Student: The target is the DapH/DapD/GlmU-related protein from Anaplasma marginale.

Target sequence: MIVHPYVVFGAGVAVEPGAEILSYSHLEFCHIKKGAIVGPFARVRGNSTIDRGCVVGNFVEIKESSLGEMSKVKHLSYLGNSTIGKNTNVGAGTVICNYDGRNKQHSDIGNNCFVGANSTIVSPISVGDNATIAAGSVITEDLPPRSLGIARSRQTTKPEYKTRR

Starting binder: DKYYRIIALGGKSSELVSAALELLNKLNKGEITFEEMRKYMKKNYGIDVSSSSSSSSSDADFTVERVDKDERFRLQ

Predicted starting complex, target first:
């Protein structure tokens, strides 16, 4: 394993061979498995598991969650109280809304999924294997396997627009 | 309410990091003391483990510090 300068390790951290932890990442109560890459500027905590070959990138927080083998969460994302399957790509800026104002709720995202950038997942949600979430979607209902979820406004284009004075 | 954490100060070998993390876990469980960890690391790896107040050690690979658990949410 390779540990870059200014990585902080708290209690309950295990890091397996071949993993790389990049600078300014904070780890506590987590297990980083073989060949996973974490950081820079990542936060992993709350008994989270980052499985073999995963990528947890910059400004990502993983809390009380598991990220399945070879899955990627590369930028600006929050995953709380969630189970992510294997070979799933979580697009930049994705937020799992795990707190409903009273209780933490759990979400499951299956294997081989594509979560589009700036997706919001309002837990509890179950997303079946091989599903796609369109970028910018707010997902409030379960998605069956091999489906596409689109939950954003249709674009309107006003050509040659001029600002009123 | 308090716990110990490690701040890595440079590139580390896998064996050394794994040993430090195992000892840190024992330290936080109260199974060993900081002094026992420091002695073990020195004896087995030749590594000086410094406290947060003693960061002047030029050869330290790790800084171990004690943090109030409530304070871990303050800006670092």
């Amino acid at each position: 394993m390779i540990v870059h300068p200014y990585v902080v390790f708290g209690a309950g951290v295990a890091v397996e061979p071949g993993a790389e932890i990049l600078s300014y990442s904070h780890l506590e109560f987590c297990h980083i498995k073989k060949g996973a890459i974490v950081g820079p500027f990542a936060r992993v905590r709350g008994n989270s598991t980052i499985d073999r070959g995963c990528v947890v990138g910059n400004f990502v927080e993983i809390k009380e969650s598991s990220l399945g083998e070879m899955s990627k969460v590369k930028h600006l994302s929050y995953l709380g109280n969630s189970t992510i399957g294997k070979n799933t790509n979580v697009g930049a800026g994705t937020v799992i809304c795990n707190y409903d104002g009273r209780n933490k709720q759990h979400s499951d995202i299956g294997n081989n999924c594509f979560v589009g950038a700036n997706s919001t997942i309002v837990s509890p949600i179950s997303v079946g294997d091989n599903a796609t979430i369109a970028a910018g979607s707010v997902i409030t209902e379960d998605l069956p396997p091999r489906s596409l979820g689109i939950a954003r406004s249709r674009q309107t284009t006003k050509p040659e627009y001029k600002t009123r004075r | 309410d308090k716990y110990y954490r490690i701040i890595a100060l440079g590139g580390k070998s896998s064996e050394l990091v794994s040993a430090a993390l195992e000892l840190l876990n024992k330290l936080n469980k109260g199974e060993i003391t900081f002094e026992e960890m420091r002695k073990y690391m020195k004896k087995n790896y030749g590594i000086d483990v410094s406290s947060s107040s003693s960061s002047s050690s030029s050869d330290a690979d790790f800084t171990v510090e004690r943090v109030d658990k409530d304070e871990r949410f303050r800006l670092q």

Tutor: Every structure and outcome here reflects a model's prediction rather than a laboratory measurement.

Student: The first candidate carries I7→L, A8→L, L9→M and L24→A. Binder I7 rests against target V8, A8 makes backbone hydrogen bonds with target Y6 and V7, L9 grazes target P5, and L24 meets target G10. Does it at least match the starting design, our reference?

Tutor: No, it is predicted to fall short, with no reliable placement on the target. The mutations may disturb the pairing between binder and target strands, but none can be blamed individually.

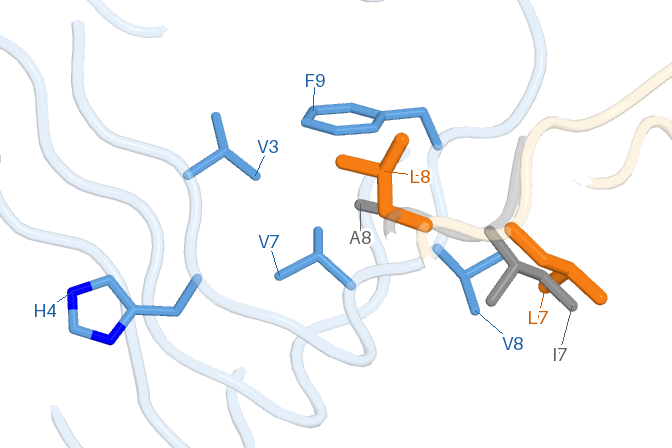
A8→L and I7→L near target V3, V7, V8 and F9, with old side chains gray, new ones orange and target residues blue. These views use one predicted model apiece and draw its polar contacts as dashes; a bond that most other predictions lack is treated as absent in the text.

Student: Would L24→P alone, replacing that helix contact with target G10, hurt binding?

Tutor: Yes, it's predicted to hurt, and the binding mode becomes uncertain. Proline lacks a backbone NH and may distort the first helix, besides removing leucine's contact.

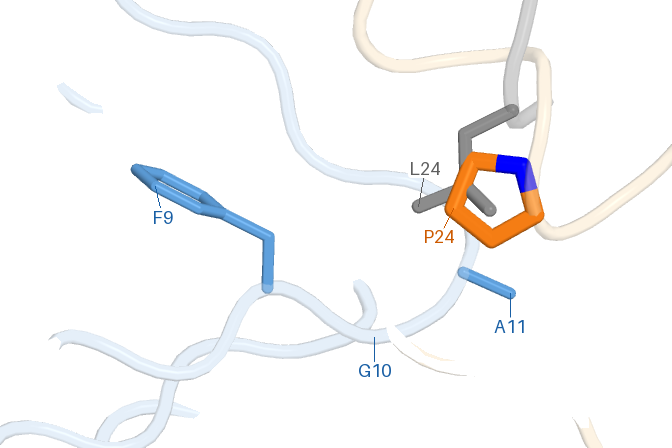
L24→P beside target F9, G10 and A11.

Student: Binder L21, in the same helix, lies against target F9. Does binding rise with L21→F?

Tutor: No, predicted binding falls, and no dependable complex emerges. Phenylalanine is also hydrophobic, so the space beside F9 probably favors leucine's particular shape.

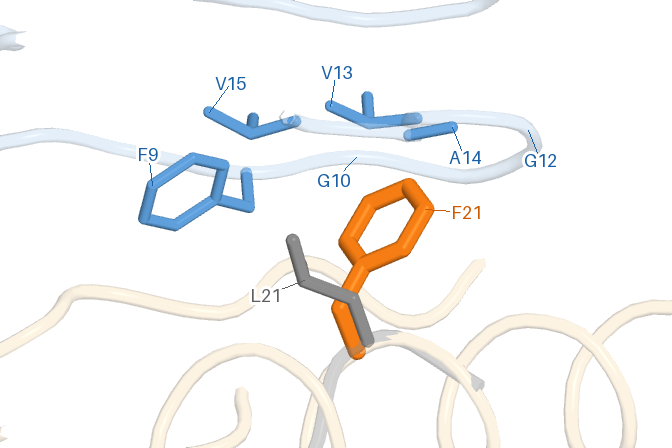
L21→F, overlaid on the earlier design's pose, near target F9, V13 and V15.

Student: Binder K12 sits in a loop, just brushing target M1 and V3. Does K12→L clear the bar set by the reference?

Tutor: Yes, the prediction has it surpassing the reference, which it replaces. L12 nestles against target V3 and forms a backbone hydrogen bond with it. A nonpolar side chain likely suits that valine better than charged lysine, drawing the loop closer.

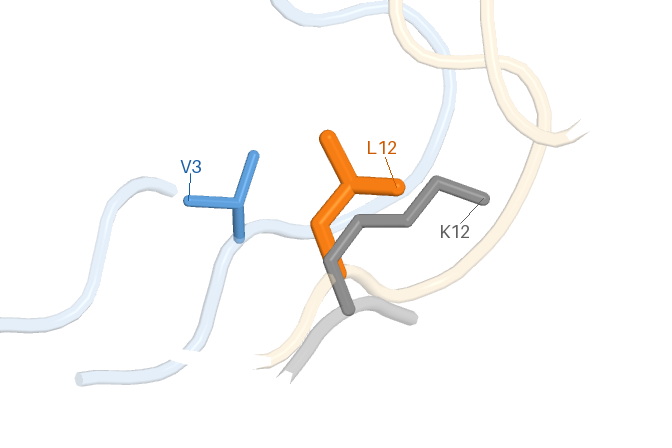
K12→L next to target V3.

Student: Would R5→P, I7→Q and V17→L together hurt? Binder R5 leans on target V8, I7 now only skims target V7 and V8, and V17 covers target M1 and V3.

Tutor: Yes, they're predicted to hurt badly, leaving no credible docking. Proline is a plausible culprit because it interrupts a strand's hydrogen bonding, though the other two could contribute.

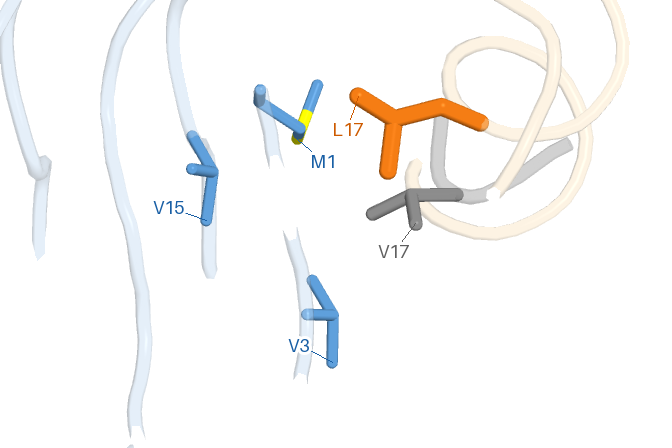
V17→L, superimposed on the earlier design's pose, with target M1, V3 and V15.

Student: Does binding rise with V17→I and N25→E? Binder V17 contacts target M1 and V3, while N25 hydrogen-bonds to the backbone of target G12.

Tutor: Yes, computed binding rises, and this becomes the reference. I17 touches target V3 and F9, and E25 preserves the G12 bond. Isoleucine's extra carbon may fill the hydrophobic patch better, but the gain belongs to the pair.

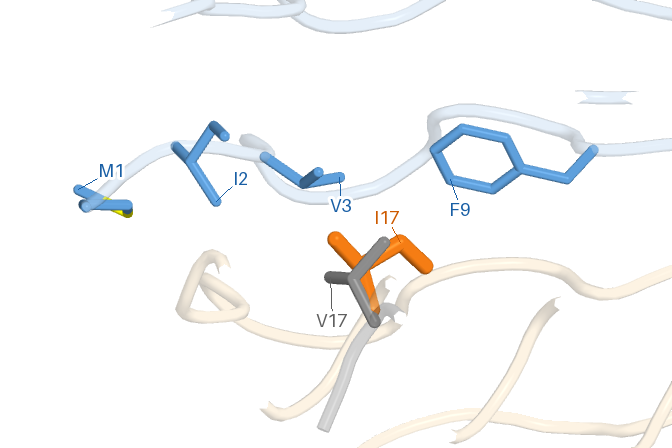
V17→I among target M1, I2, V3 and F9.

Student: Consider L9→Y, L12→S, I17→V and L24→A. Binder L9 grazes target P5, and L12 has backbone bonds to target I2 and V3 while resting on V3. I17 meets target V3 and F9, and L24 brushes target F9 and G10. Is this candidate at least as good?

Tutor: No, it is predicted to fall far short, without a trustworthy pose. Three hydrophobic side chains shrink at once, which plausibly uncovers the patch around target V3 and F9.

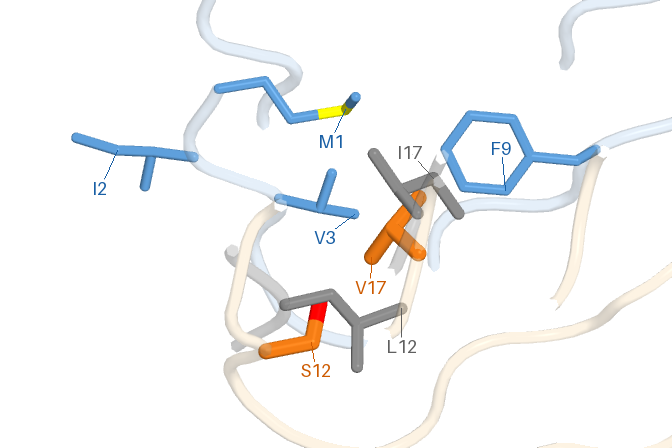
I17→V and L12→S near target M1, I2, V3 and F9.

Student: Would R5→K, L9→P, S14→A and L21→M weaken binding? Binder R5 lies on target V8, L9 skims target P5, S14 contacts target I2, and L21 meets target F9 and V13.

Tutor: Yes, a large loss is expected, and the model cannot place the binder convincingly. Proline may constrain the loop, and flexible methionine may fit less snugly than leucine, but their effects can't be separated.

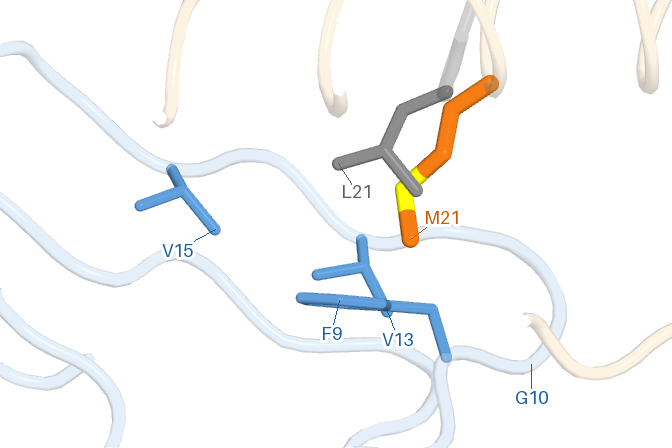
L21→M, laid over the earlier design's pose, near target F9, V13 and V15.

Student: Binder L16, D59 and F73 have no consistent contact with the target. Does binding rise after L16→Q, D59→S and F73→L?

Tutor: Yes, it rises in the prediction, giving a new reference. The replacements make no lasting contact either. Elsewhere, binder L75 gains a backbone hydrogen bond to target R43, while binder Y3 loses its bond to the backbone of target A11. The effect is presumably indirect, and these contacts don't establish its cause.

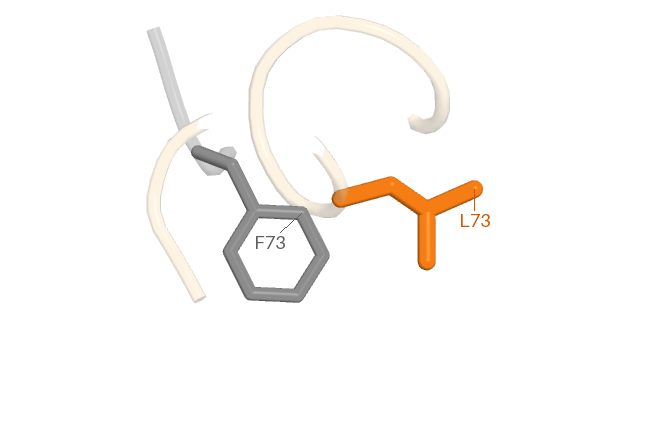
F73→L, with the old binder overlaid on the new pose and no target residue near enough to draw.

Student: Next come Y3→D, A8→V, K39→D and S55→G. Of these binder residues, only A8 steadily engages the target, through backbone bonds with Y6 and V7. Does this candidate measure up?

Tutor: Yes, it is predicted to surpass the reference and takes its place. Binder V8 retains those bonds and adds side-chain contact with target V3 and F9, while the other three stay clear. Binder L9 now reaches target Y6 and S14 bonds to the backbone of target M1, although L21 loses target V13. Valine suits strands and hydrophobic neighbors, making it a likely contributor, but it isn't tested alone.

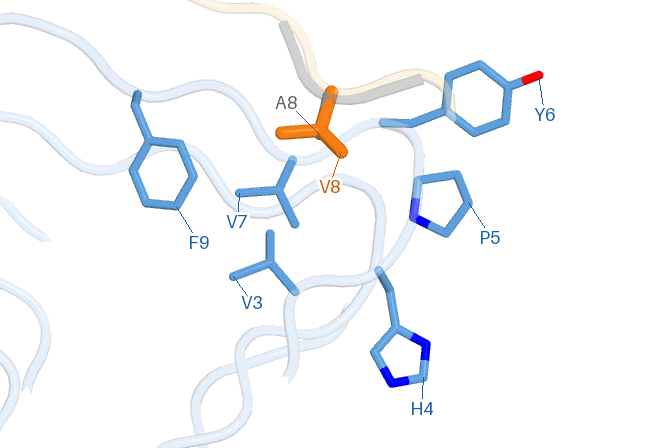
A8→V with target V3, Y6, V7 and F9.

Student: Would L9→R, S14→N, L21→Y and L24→H do harm? Binder L9 rests on target Y6, S14 touches and hydrogen-bonds to target M1, L21 meets target F9, and L24 grazes target F9 and G10.

Tutor: Yes, predicted binding drops sharply, with no reliable arrangement of the two chains. Three leucines give way to bulkier, more polar residues, probably a poor match for this largely nonpolar surface.

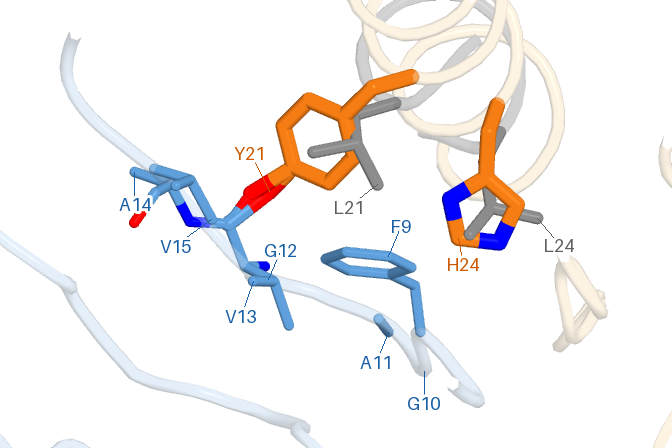
L21→Y and L24→H near target F9, G10, A11 and V13.

Student: Binder S51, in the second strand, makes no steady target contact. Does S51→L increase binding?

Tutor: No, modelled binding falls. L51 also stays off the target, so the contacts don't explain the loss.

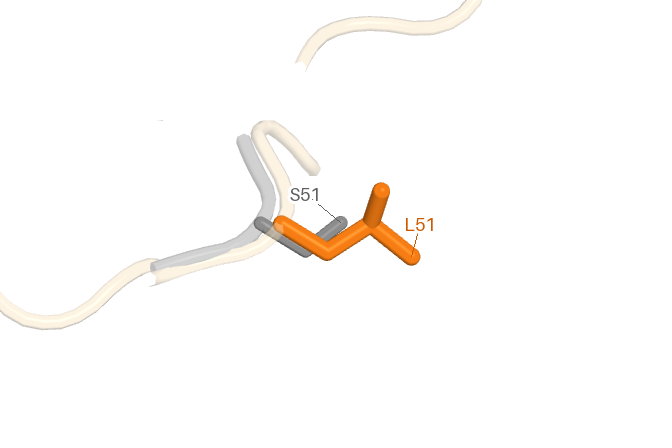
S51→L, with no target residue close enough to show.

Student: Binder D48, in that same strand, also lacks a lasting contact. Is D48→N at least as good as the reference?

Tutor: Yes, it roughly matches it in the prediction, so the reference stays. N48 gains no contact, suggesting that this charge matters little to the interface.

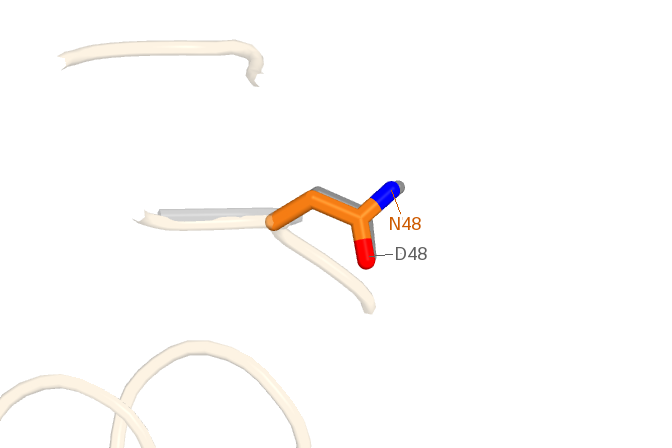
D48→N, with no target residue within drawing range.

Student: Would L9→I, S14→I, I17→N and Q76→E hurt? Binder L9 contacts target Y6, S14 touches and bonds to target M1, I17 covers target M1 and V3, and Q76 brushes target R45.

Tutor: Yes, they're predicted to hurt greatly. I9 keeps target Y6, but I14 shifts to target I2 and P17, losing the M1 hydrogen bond. Polar N17 sits against target V3 and F9, and E76 approaches target E28, a like charge. These likely penalties seem to outweigh binder L12 regaining its backbone bond to target V3 and L21 regaining target V13.

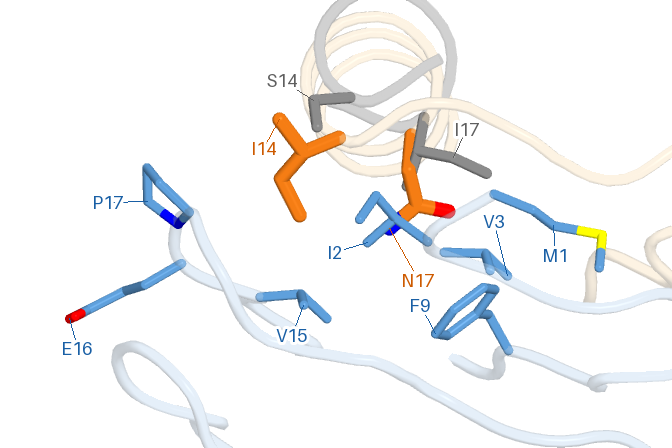
I17→N and S14→I near target M1, I2, V3, F9 and P17.

Student: Binder S52 is a loop residue without steady target contact. Does binding rise after S52→A?

Tutor: No, predicted binding stays about flat, and the mutation isn't kept. A52 makes no contact either, so the hydroxyl appears dispensable.

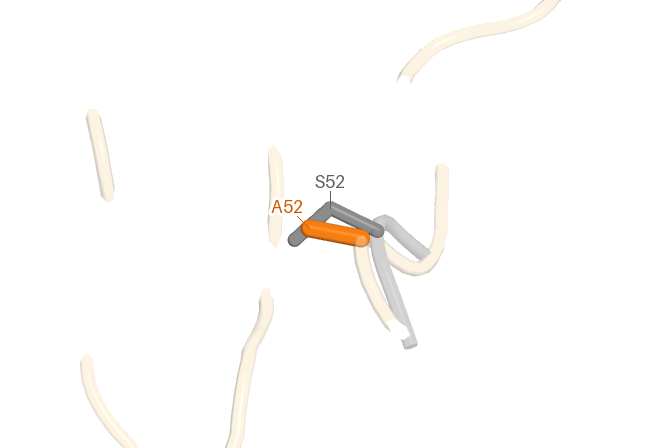
S52→A, with no target residue nearby to draw.

Student: And I47→V together with S52→A? Neither of these binder loop residues steadily touches the target. Does that meet the bar?

Tutor: Yes, it is expected to perform about equally, leaving the reference unchanged. Both replacements remain off the interface, where such modest changes probably matter little.

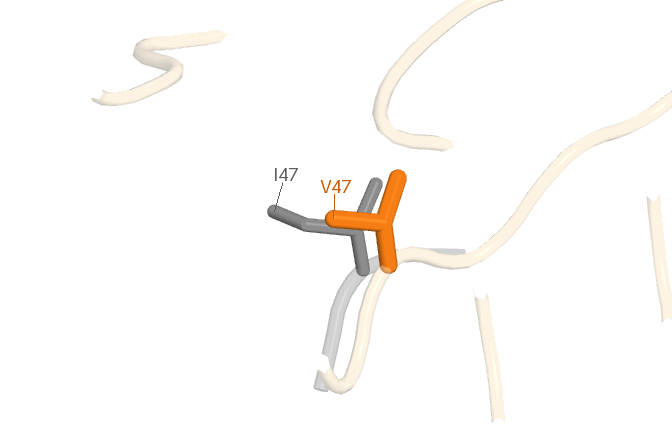
I47→V, with no target residue close enough to appear.

Student: Which design comes out best overall?

Tutor: The one carrying Y3→D, A8→V, K12→L, L16→Q, V17→I, N25→E, K39→D, S55→G, D59→S and F73→L. Its predicted binding is far better than the start's, and its interface is modelled with confidence.

Final binder: DKDYRIIVLGGLSSEQISAALELLEKLNKGEITFEEMRDYMKKNYGIDVSSSSSGSSSSADFTVERVDKDERLRLQ

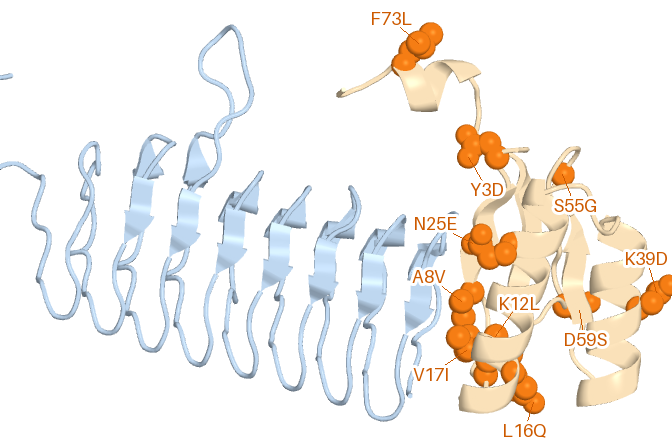
The whole final complex, with the target pale blue, the binder pale orange and side chains that differ from the start as orange spheres.

Student: So what does this target want from a binder?

Tutor: The predictions favor strand pairing backed by closely fitted hydrophobic side chains. Binder I6 and V8 bond through their backbones to target F9, Y6 and V7, while binder R5 and I7 flank target V8. Medium-sized aliphatic residues at binder positions 6, 8, 17 and 21 cover target M1, V3 and F9, and binder L9 rests on target Y6. Leucine is also favored over lysine at binder position 12, though its contact with target V3 isn't steady in the final model.

Around that patch, the favored design uses polar partners: binder S14 for the backbone of target M1, E25 for the backbone of target G12, and R72 for a salt bridge with target E28.

Single mutations argue against phenylalanine at binder position 21, proline at 24 and, for unclear reasons, leucine at 51. More tentatively, combined mutations argue against proline in the pairing strand, shrinking the hydrophobic contacts or making them polar, and placing a negative charge near target E28.